Researcher: This site on a Bacteroidota HicA family toxin, part of a type II toxin-antitoxin system, is crowded with arginine, lysine and histidine. An antibody has to accommodate those polar, often charged groups while reaching the few nonpolar side chains between them.

The target sequence is: MVRHISNIPLTTFRKFLESKGLKIIRTRGGHEIWSRKDLHRPVVMQSHISPVPEFIVNQILKTIGSNREELGRFMNS

The starting antibody Fv is: VH: EVQLQQSGAELVKPGASVKLSCTASGFTEELVFTHWVKQRPEKGLEWIGRIEYVRGWTKYDPKFQDKATITADTSSNTAYLQLSSLTSEDTAVYYCAGVDFLAKDYWGQGTTLTVSS VL: DIQMTQSPASLSASVGETVTITCRASGNIYGSLAWYQQKQGKSPQLLVYNADTLDDGVPSRFSGSGSGTQYSLKINSLQPEDFGSYYCQHSYGTPVTFGGGTKLEIK

Structure prediction before any mutation:
């Protein structure tokens, strides 16, 4: 029953990642690389593209073990 | 084509320790993680653990936590797997798998470890 | 810890057939599932990550699907080079675990 929120600004999505315990570990070639202690794969985003492409949002949510419901709650808070 | 290069086969006695290496060579981009995976003959794959290069953070499967130590030397793009107190159960092929900053995977060719009395 | 149950353990099929391999997780892994192919004598190679996304260079006859605890790898129009072993792997937290594997033999 969670609304799909789209067109997520890059600054907002960064704050969401921080709220999930991620930190930037590297910036290279226009990309930001984020990690967390339990991650198996890095989170990779372009550092200048906003809003974040929906495909990228979906892939990152899977990588960090989150979902659209959690993201929606964050954005409404 | 870029691949991870693993150290050669090892034949060791029970009770010894061994240190296996995994080096990125060629045009391998900066690695973020290196994972270690064990495979015994006719058996499946077992994840041992991994290291994150930037922070040096390691994570292990609990059943390997007292068996394995993963380290890395970022200046040489090399990760290491040390196995201690070897037994016949440690006889296996050991793979490294690296993940670069674009989240692309690279696998080493495997190192065969034989523990024989 | 989340355990992966992969089936079938072995499978024989003819060139041109379509086959499906399944993995069941003991808890929700939220799509954090990969499929690997391992040909005899070779290292594993990534086919699919995040349940449904093909790795670069993987033929489109491979597809992944699933959510929650149930996941599948489908190989359409099986080719001679597809024989080998297939493994699923979850990466939702640690430890990462693999399925038991499926040995695919070509008739």
């Amino acid at each position: 029953m969670v609304r799909h929120i789209s067109n997520i600004p890059l600054t907002t999505f960064r704050k969401f990642l921080e709220s999930k315990g991620l930190k930037i570990i590297r910036t290279r070639g226009g990309h930001e690389i984020w990690s967390r202690k339990d991650l198996h794969r890095p989170v990779v985003m372009q550092s200048h593209i906003s809003p974040v492409p929906e495909f990228i949002v979906n892939q990152i949510l899977k990588t960090i073990g989150s979902n659209r419901e959690e993201l929606g709650r964050f954005m409404n808070s | 084509e870029v691949q991870l290069q693993q150290s050669g086969a090892e034949l060791v006695k029970p009770g010894a320790s061994v240190k296996l290496s995994c080096t990125a060579s060629g045009f391998t981009e900066e690695l973020v993680f290196t994972h270690w995976v064990k495979q015994r003959p006719e058996k499946g794959l077992e994840w041992i653990g991994r290291i994150e290069y930037v922070r040096g953070w390691t994570k292990y499967d609990p059943k390997f936590q007292d068996k394995a130590t993963i380290t890395a030397d970022t200046s040489s793009n090399t990760a290491y797997l040390q196995l201690s107190s070897l037994t016949s159960e440690d006889t296996a092929v050991y793979y490294c798998a690296g993940v670069d900053f674009l989240a692309k995977d690279y696998w080493g060719q495997g190192t065969t470890l034989t523990v024989s009395s | 810890d989340i355990q992966m149950t992969q089936s079938p353990a072995s499978l024989s099929a003819s060139v041109g057939e379509t086959v499906t391999i399944t993995c069941r997780a003991s808890g929700n892994i939220y799509g954090s599932l990969a499929w690997y192919q391992q040909k005899q004598g070779k290292s594993p190679q990534l086919l699919v990550y995040n349940a449904d996304t093909l790795d670069d260079g993987v033929p489109s006859r491979f597809s992944g699907s699933g959510s929650g605890t149930q996941y599948s790898l489908k190989i359409n129009s099986l080719q001679p080079e597809d024989f080998g072993s297939y493994y699923c792997q979850h990466s939702y937290g640690t430890p990462v675990t693999f399925g038991g594997g499926t040995k695919l033999e070509i008739k």

Modeller: Every structure and binding outcome here is a prediction, with no measurement behind it. H: and L: mark the antibody's heavy and light chains, and target residues have no prefix. Numbering runs sequentially along each chain, without an antibody scheme.

Researcher: Take H:Glu30→Asp/H:Ala103→Gly/L:Thr94→Leu. The glutamate forms a salt bridge with Arg26, the alanine rests on Pro42 and hydrogen-bonds through its backbone to Arg41, and the threonine grazes Asp38. What happens?

Modeller: The variant is predicted to impair binding severely, so the starting design remains the current lead. No reliable bound arrangement emerges. Glycine may loosen the heavy chain's CDR3 loop, but the three swaps cannot be separated.

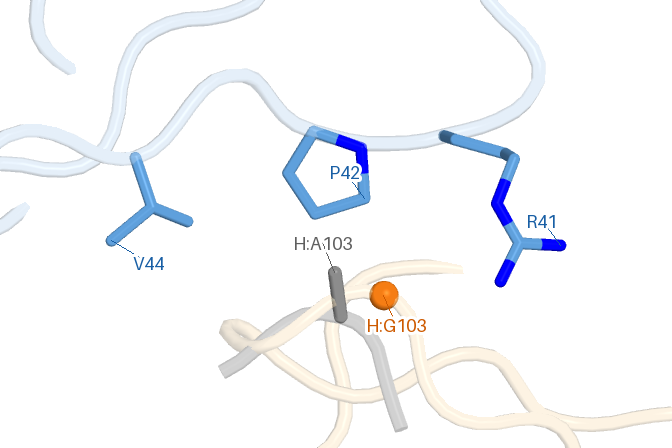
H:Ala103→Gly beside Arg41, Pro42 and Val44, with the old side chain gray, the new residue orange and target residues blue. Dashes in these pictures mark polar contacts in a single prediction; the description keeps to bonds found in a majority of the models.

Researcher: What about L:Tyr49→Trp? This framework tyrosine only brushes Gln59.

Modeller: Predicted binding is essentially unchanged, and the swap is dropped. Tryptophan lies against Arg41, a contact that apparently adds little.

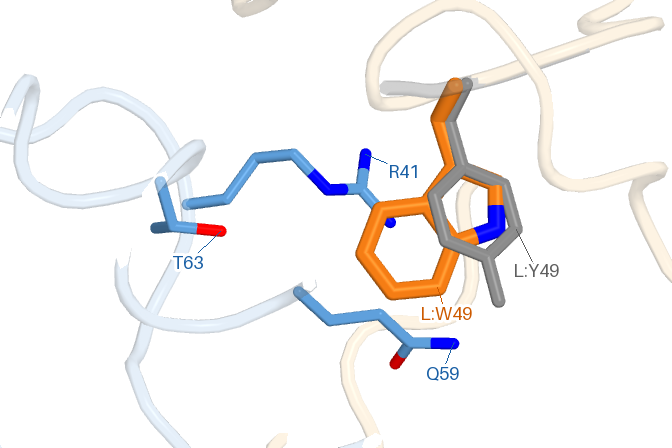
L:Tyr49→Trp with Arg41, Gln59 and Thr63.

Researcher: And H:Phe33→Trp, in CDR1? The phenylalanine nestles against Leu39, His40, Arg41 and Pro42.

Modeller: It is predicted to impair binding greatly, so phenylalanine stays. The complex cannot be modelled with confidence. The larger indole probably does not fit against this target loop.

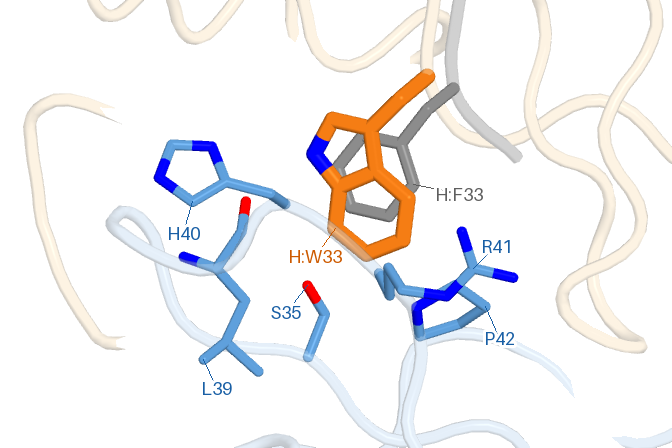
H:Phe33→Trp with Ser35 and the loop from Leu39 to Pro42.

Researcher: How does L:Tyr49→Asp fare, replacing that light touch on Gln59?

Modeller: Computed binding is about level, and tyrosine is retained. Aspartate forms a salt bridge with Arg41, while H:Glu30 loses its bridge to Arg26 and its neighbours gain backbone hydrogen bonds there. The gains and losses may cancel.

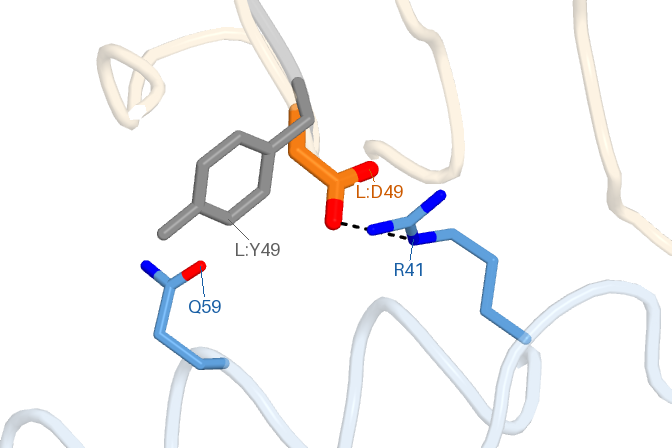
L:Tyr49→Asp with Arg41 and Gln59.

Researcher: In CDR2, H:Arg55 leans on Ile25. What does H:Arg55→Glu do?

Modeller: It leaves predicted binding much the same and is not kept. Glutamate pairs with Lys23 and H:Trp57 makes broader contact, but the L:Asp52 bridge to Lys62 and the L:Thr53 hydrogen bond to Gln59 disappear. Better local charge matching seems to be offset elsewhere.

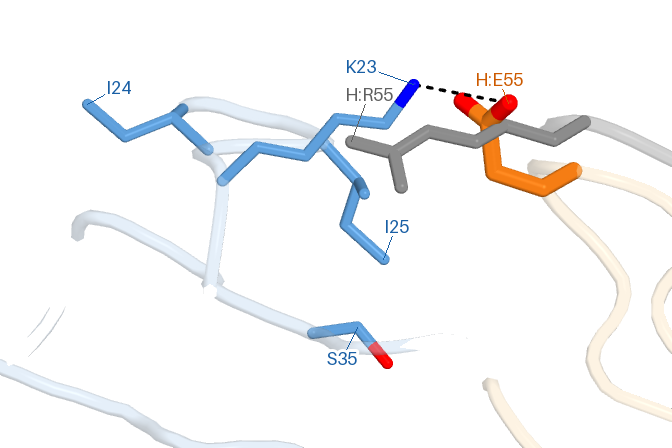
H:Arg55→Glu with Lys23, Ile24, Ile25 and Ser35.

Researcher: Consider H:Val99→Gly/H:Phe101→Tyr, in CDR3. The valine touches Pro42, and the phenylalanine lies against Arg28 and Ile33.

Modeller: The pair is predicted to impair binding sharply and is discarded. There is no dependable structure to inspect. Glycine could remove support for Pro42 and make the loop floppier, though neither swap is isolated.

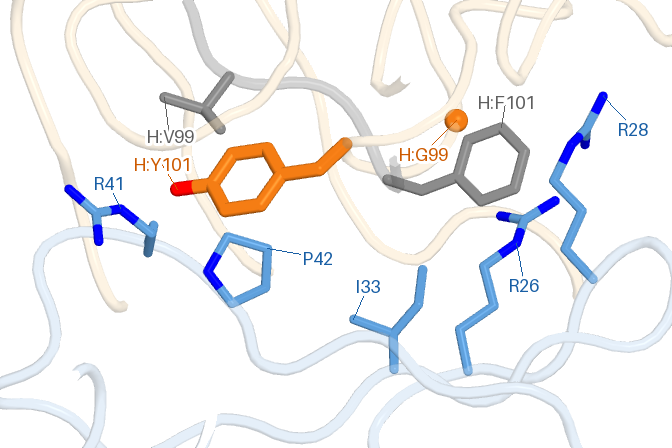
H:Val99→Gly/H:Phe101→Tyr with Arg28, Ile33, Arg41 and Pro42.

Researcher: What of L:Val96→Leu, in the light chain's CDR3, where valine sits against His40?

Modeller: This swap is predicted to improve binding, and the variant becomes the current lead. Leucine still meets His40, H:Arg50 gains a hydrogen bond to that histidine, and H:Trp57 reaches Arg36. Contacts from H:Arg55, L:Ser91 and L:Tyr92 fall away, but the longer side chain plausibly seats His40 better between the chains.

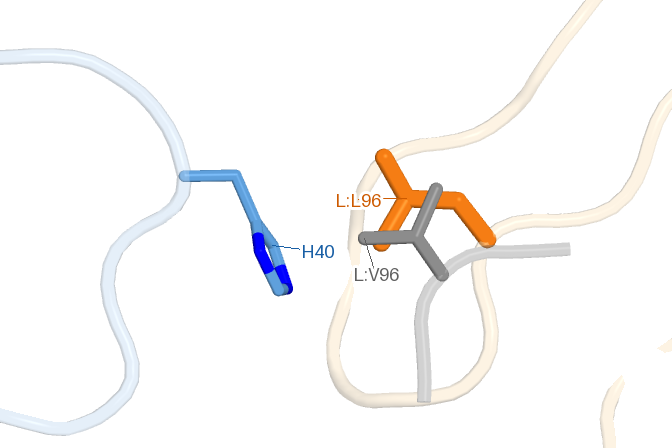
L:Val96→Leu beside His40.

Researcher: On that background, how about H:Thr28→Val/H:Glu52→Phe? The threonine skims Arg28, and the glutamate now only grazes Ile25 and Ser35.

Modeller: Together they are predicted to impair binding badly, and neither is kept. Phenylalanine presses on Ile25 and Ser35, valine finds no lasting contact, and H:Trp57 loses Arg36. The ring may crowd the strands, or the lost negative charge may matter on so basic a surface, but the pair leaves the cause open.

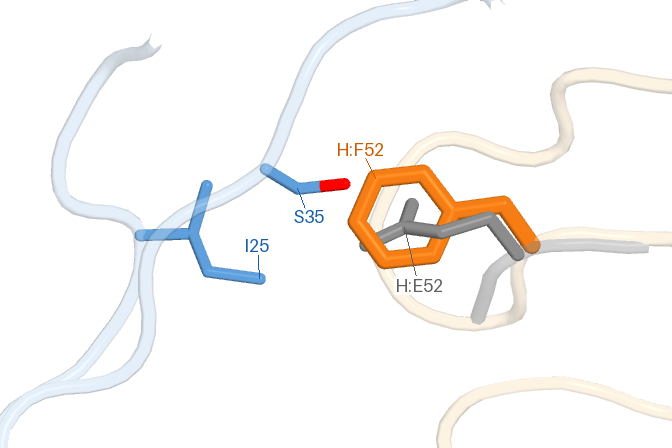
H:Glu52→Phe with Ile25 and Ser35.

Researcher: Next is H:Glu30→Asp/H:Glu52→Met/H:Ala103→Ser. In the current lead, H:Glu30 bridges Arg26 and Arg28, H:Glu52 brushes Ile25 and Ser35, and the alanine's backbone bonds to Arg41.

Modeller: The combination is predicted to impair binding heavily, so the current lead stands. Aspartate keeps only the Arg28 bridge, methionine touches Ile25, and serine adds a hydrogen bond to Arg41. H:Val54 comes off Ile25 and H:Val99 off Pro42. Replacing H:Glu52 is again a suspect, though an unproven one.

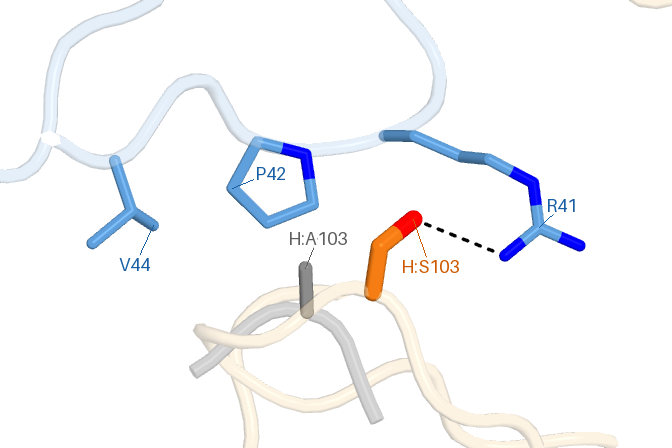
H:Ala103→Ser with Arg41, Pro42 and Val44.

Researcher: And H:Glu30→Leu/L:Asn50→Tyr/L:Gly93→Arg? The glutamate pairs with those two arginines, the asparagine hydrogen-bonds to Gln59 and Lys62 on the helix, and the glycine's backbone bonds to His40.

Modeller: This variant is predicted to impair binding and is set aside. Leucine makes only a backbone bond to Arg26, tyrosine covers Gln59 and Lys62 and bonds to Thr63, and arginine has no stable partner. His40 gains a bond from L:Ser91 but loses H:Trp47 and H:Arg50. That disturbance may outweigh the added helix contacts, without implicating any one swap.

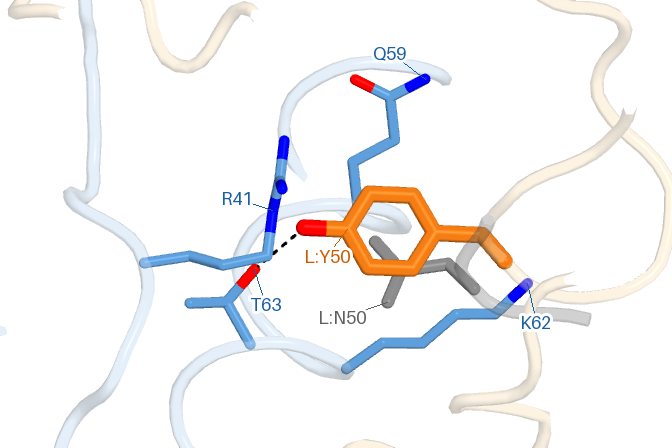
L:Asn50→Tyr with Arg41, Gln59, Lys62 and Thr63.

Researcher: What about H:Thr58→Ile/H:Ala103→Asn? The threonine has no persistent target contact, and the alanine has its backbone bond to Arg41.

Modeller: The pair is predicted to improve binding, and both swaps join L:Leu96 in the current lead. Asparagine keeps the backbone bond, adds a side-chain hydrogen bond to Arg41 and rests on Pro42. Serine also bonded to Arg41, so that bond alone guarantees nothing, and pairing it with Pro42 contact may be what helps. Isoleucine stays off the target but could contribute indirectly.

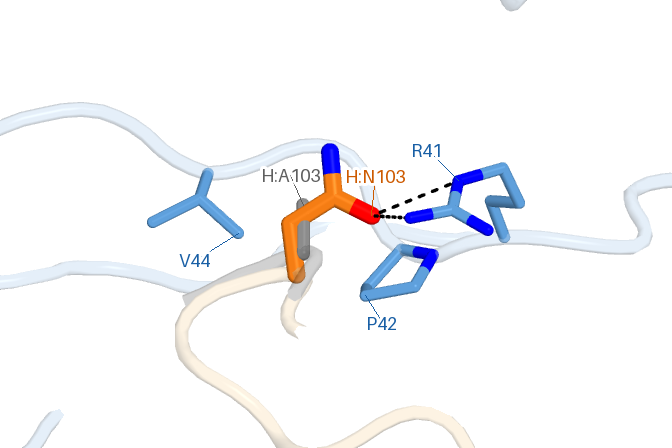
H:Ala103→Asn with Arg41, Pro42 and Val44.

Researcher: Now take H:Val99→Ile/H:Phe101→Tyr/L:Tyr49→Asn. The valine meets Pro42, the phenylalanine meets Arg28 and Ile33, and the tyrosine just reaches Gln59.

Modeller: These are predicted to improve binding, and all three pass into the current lead. Isoleucine spans Arg41 and Pro42, H:Tyr101 preserves the ring's contacts, and L:Asn49 skims Arg41 and Gln59. Fuller packing by isoleucine is a plausible cause, although no swap is isolated. Since H:Tyr101 is tolerated here, glycine looks the likelier culprit in their earlier pairing.

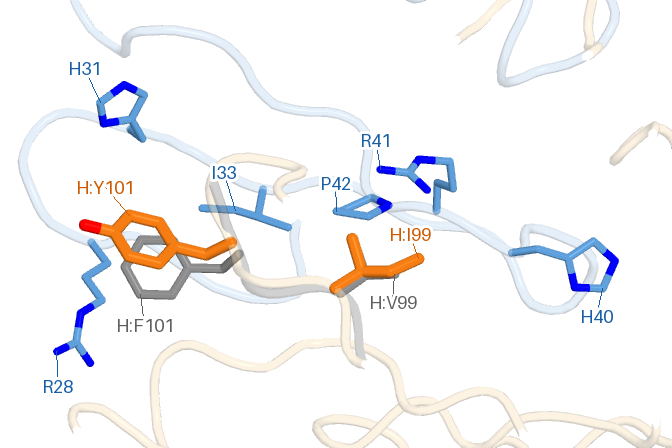
H:Val99→Ile/H:Phe101→Tyr with Arg28, Ile33, Arg41 and Pro42.

Researcher: How does H:Glu29→Phe/H:Glu30→Asp/H:Val54→Leu compare? H:Glu29 bonds to Arg26 through its backbone, H:Glu30 now hardly reaches Arg26 and Arg28, and the valine lies on Ile25.

Modeller: Predicted binding holds steady, and the swaps are left out. Aspartate bridges both arginines and leucine touches Ile25 and Arg26, while phenylalanine loses hold of the target. Such salt bridges may barely repay the cost of shedding water.

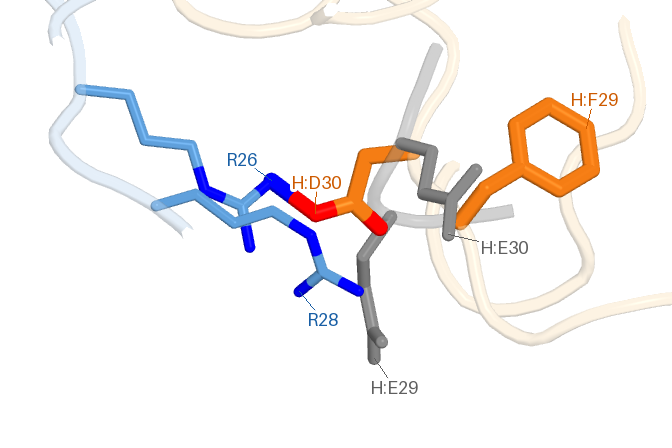
H:Glu29→Phe/H:Glu30→Asp with Arg26 and Arg28.

Researcher: And L:Ser91→Ala, where serine makes glancing contact with His40?

Modeller: No real change in binding is expected, so serine stays. Alanine is just as marginal against His40, and L:Ser32 loses its bond to the Lys62 backbone. The L:Ser91 hydroxyl appears dispensable.

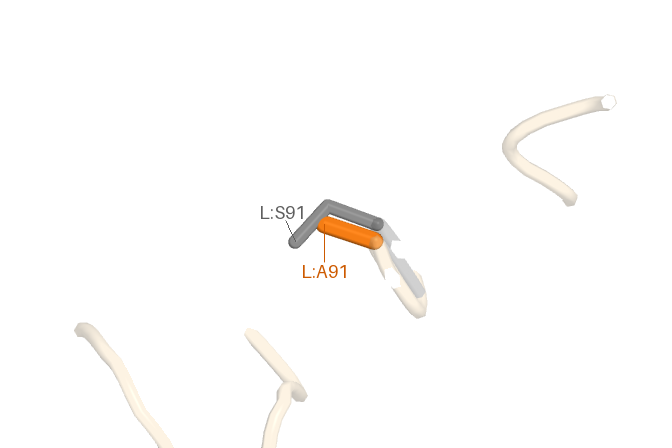
L:Ser91→Ala, with no target residue near enough to show.

Researcher: What does H:Thr28→Val do alone? The threonine has no steady partner in the current lead.

Modeller: Modelled binding is about the same, and the swap is not adopted. Valine also stays clear of the target, though H:Glu29 gains a bridge to Arg28. This points to H:Glu52→Phe as the damaging half of the earlier pair, with the caveat that the background differs.

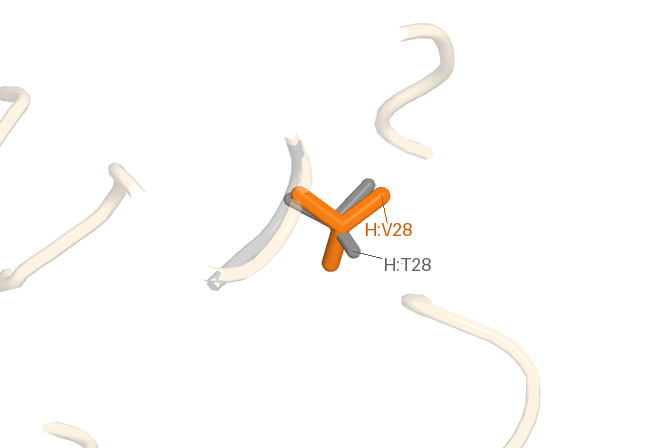
H:Thr28→Val, with no target residue close enough to appear.

Researcher: How about H:Trp57→Gln? This CDR2 tryptophan stretches over Ser35, Arg36 and Lys37.

Modeller: It makes little difference to predicted binding, and tryptophan remains. Glutamine touches only Lys37, which H:Lys59 lets go, while H:Arg55 is no longer close to the like-charged Lys23. Relieved repulsion may compensate for the lost packing.

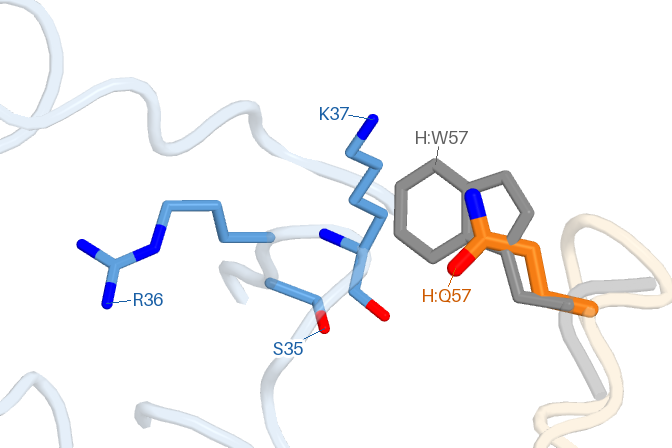
H:Trp57→Gln with Ser35, Arg36 and Lys37.

Researcher: Which design comes out best overall?

Modeller: The one carrying H:Thr58→Ile/H:Val99→Ile/H:Phe101→Tyr/H:Ala103→Asn/L:Tyr49→Asn/L:Val96→Leu. Together these swaps are predicted to improve binding greatly over the start, with a confidently modelled interface.

Its sequence is: VH: EVQLQQSGAELVKPGASVKLSCTASGFTEELVFTHWVKQRPEKGLEWIGRIEYVRGWIKYDPKFQDKATITADTSSNTAYLQLSSLTSEDTAVYYCAGIDYLNKDYWGQGTTLTVSS VL: DIQMTQSPASLSASVGETVTITCRASGNIYGSLAWYQQKQGKSPQLLVNNADTLDDGVPSRFSGSGSGTQYSLKINSLQPEDFGSYYCQHSYGTPLTFGGGTKLEIK

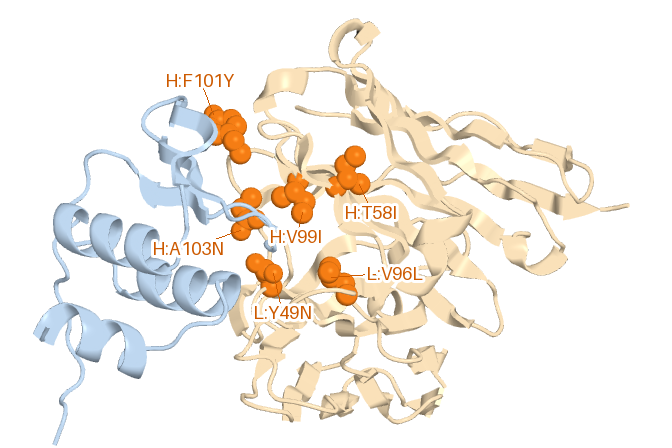
The whole final complex, with the target pale blue, the antibody pale orange and side chains that differ from the start as orange spheres.

Researcher: So what does this target want from a binder?

Modeller: The predictions favor a close fit around the loop from Leu39 to Pro42. H:Phe33 lies along it, while H:His35, H:Trp47, H:Arg50 and L:Leu96 surround His40, with hydrogen bonds from L:Gly93 and L:Thr94. Leucine at L:96 is the only gain traced to a single swap. For Arg41 and Pro42, the favored combinations have a branched aliphatic side chain at H:99 and an amide at H:103, beside the H:Asp105 salt bridge.

On the flanks, the favored design keeps an aromatic ring at H:101 against Arg28 and Ile33, an aliphatic residue at H:54 against Ile25, and polar L:Asn50, L:Asp52 and L:Thr53 along the helix. H:28, H:55, H:57, L:49 and L:91 tolerate the replacements tried, and extra salt bridges bring no clear predicted gain despite the target's positive charge.

The predictions argue directly against tryptophan at H:33. Less certainly, because the swaps come in groups, they disfavor glycine at H:99 or H:103, a bulky nonpolar replacement for H:Glu52, and changes that pull the antibody's side chains away from His40.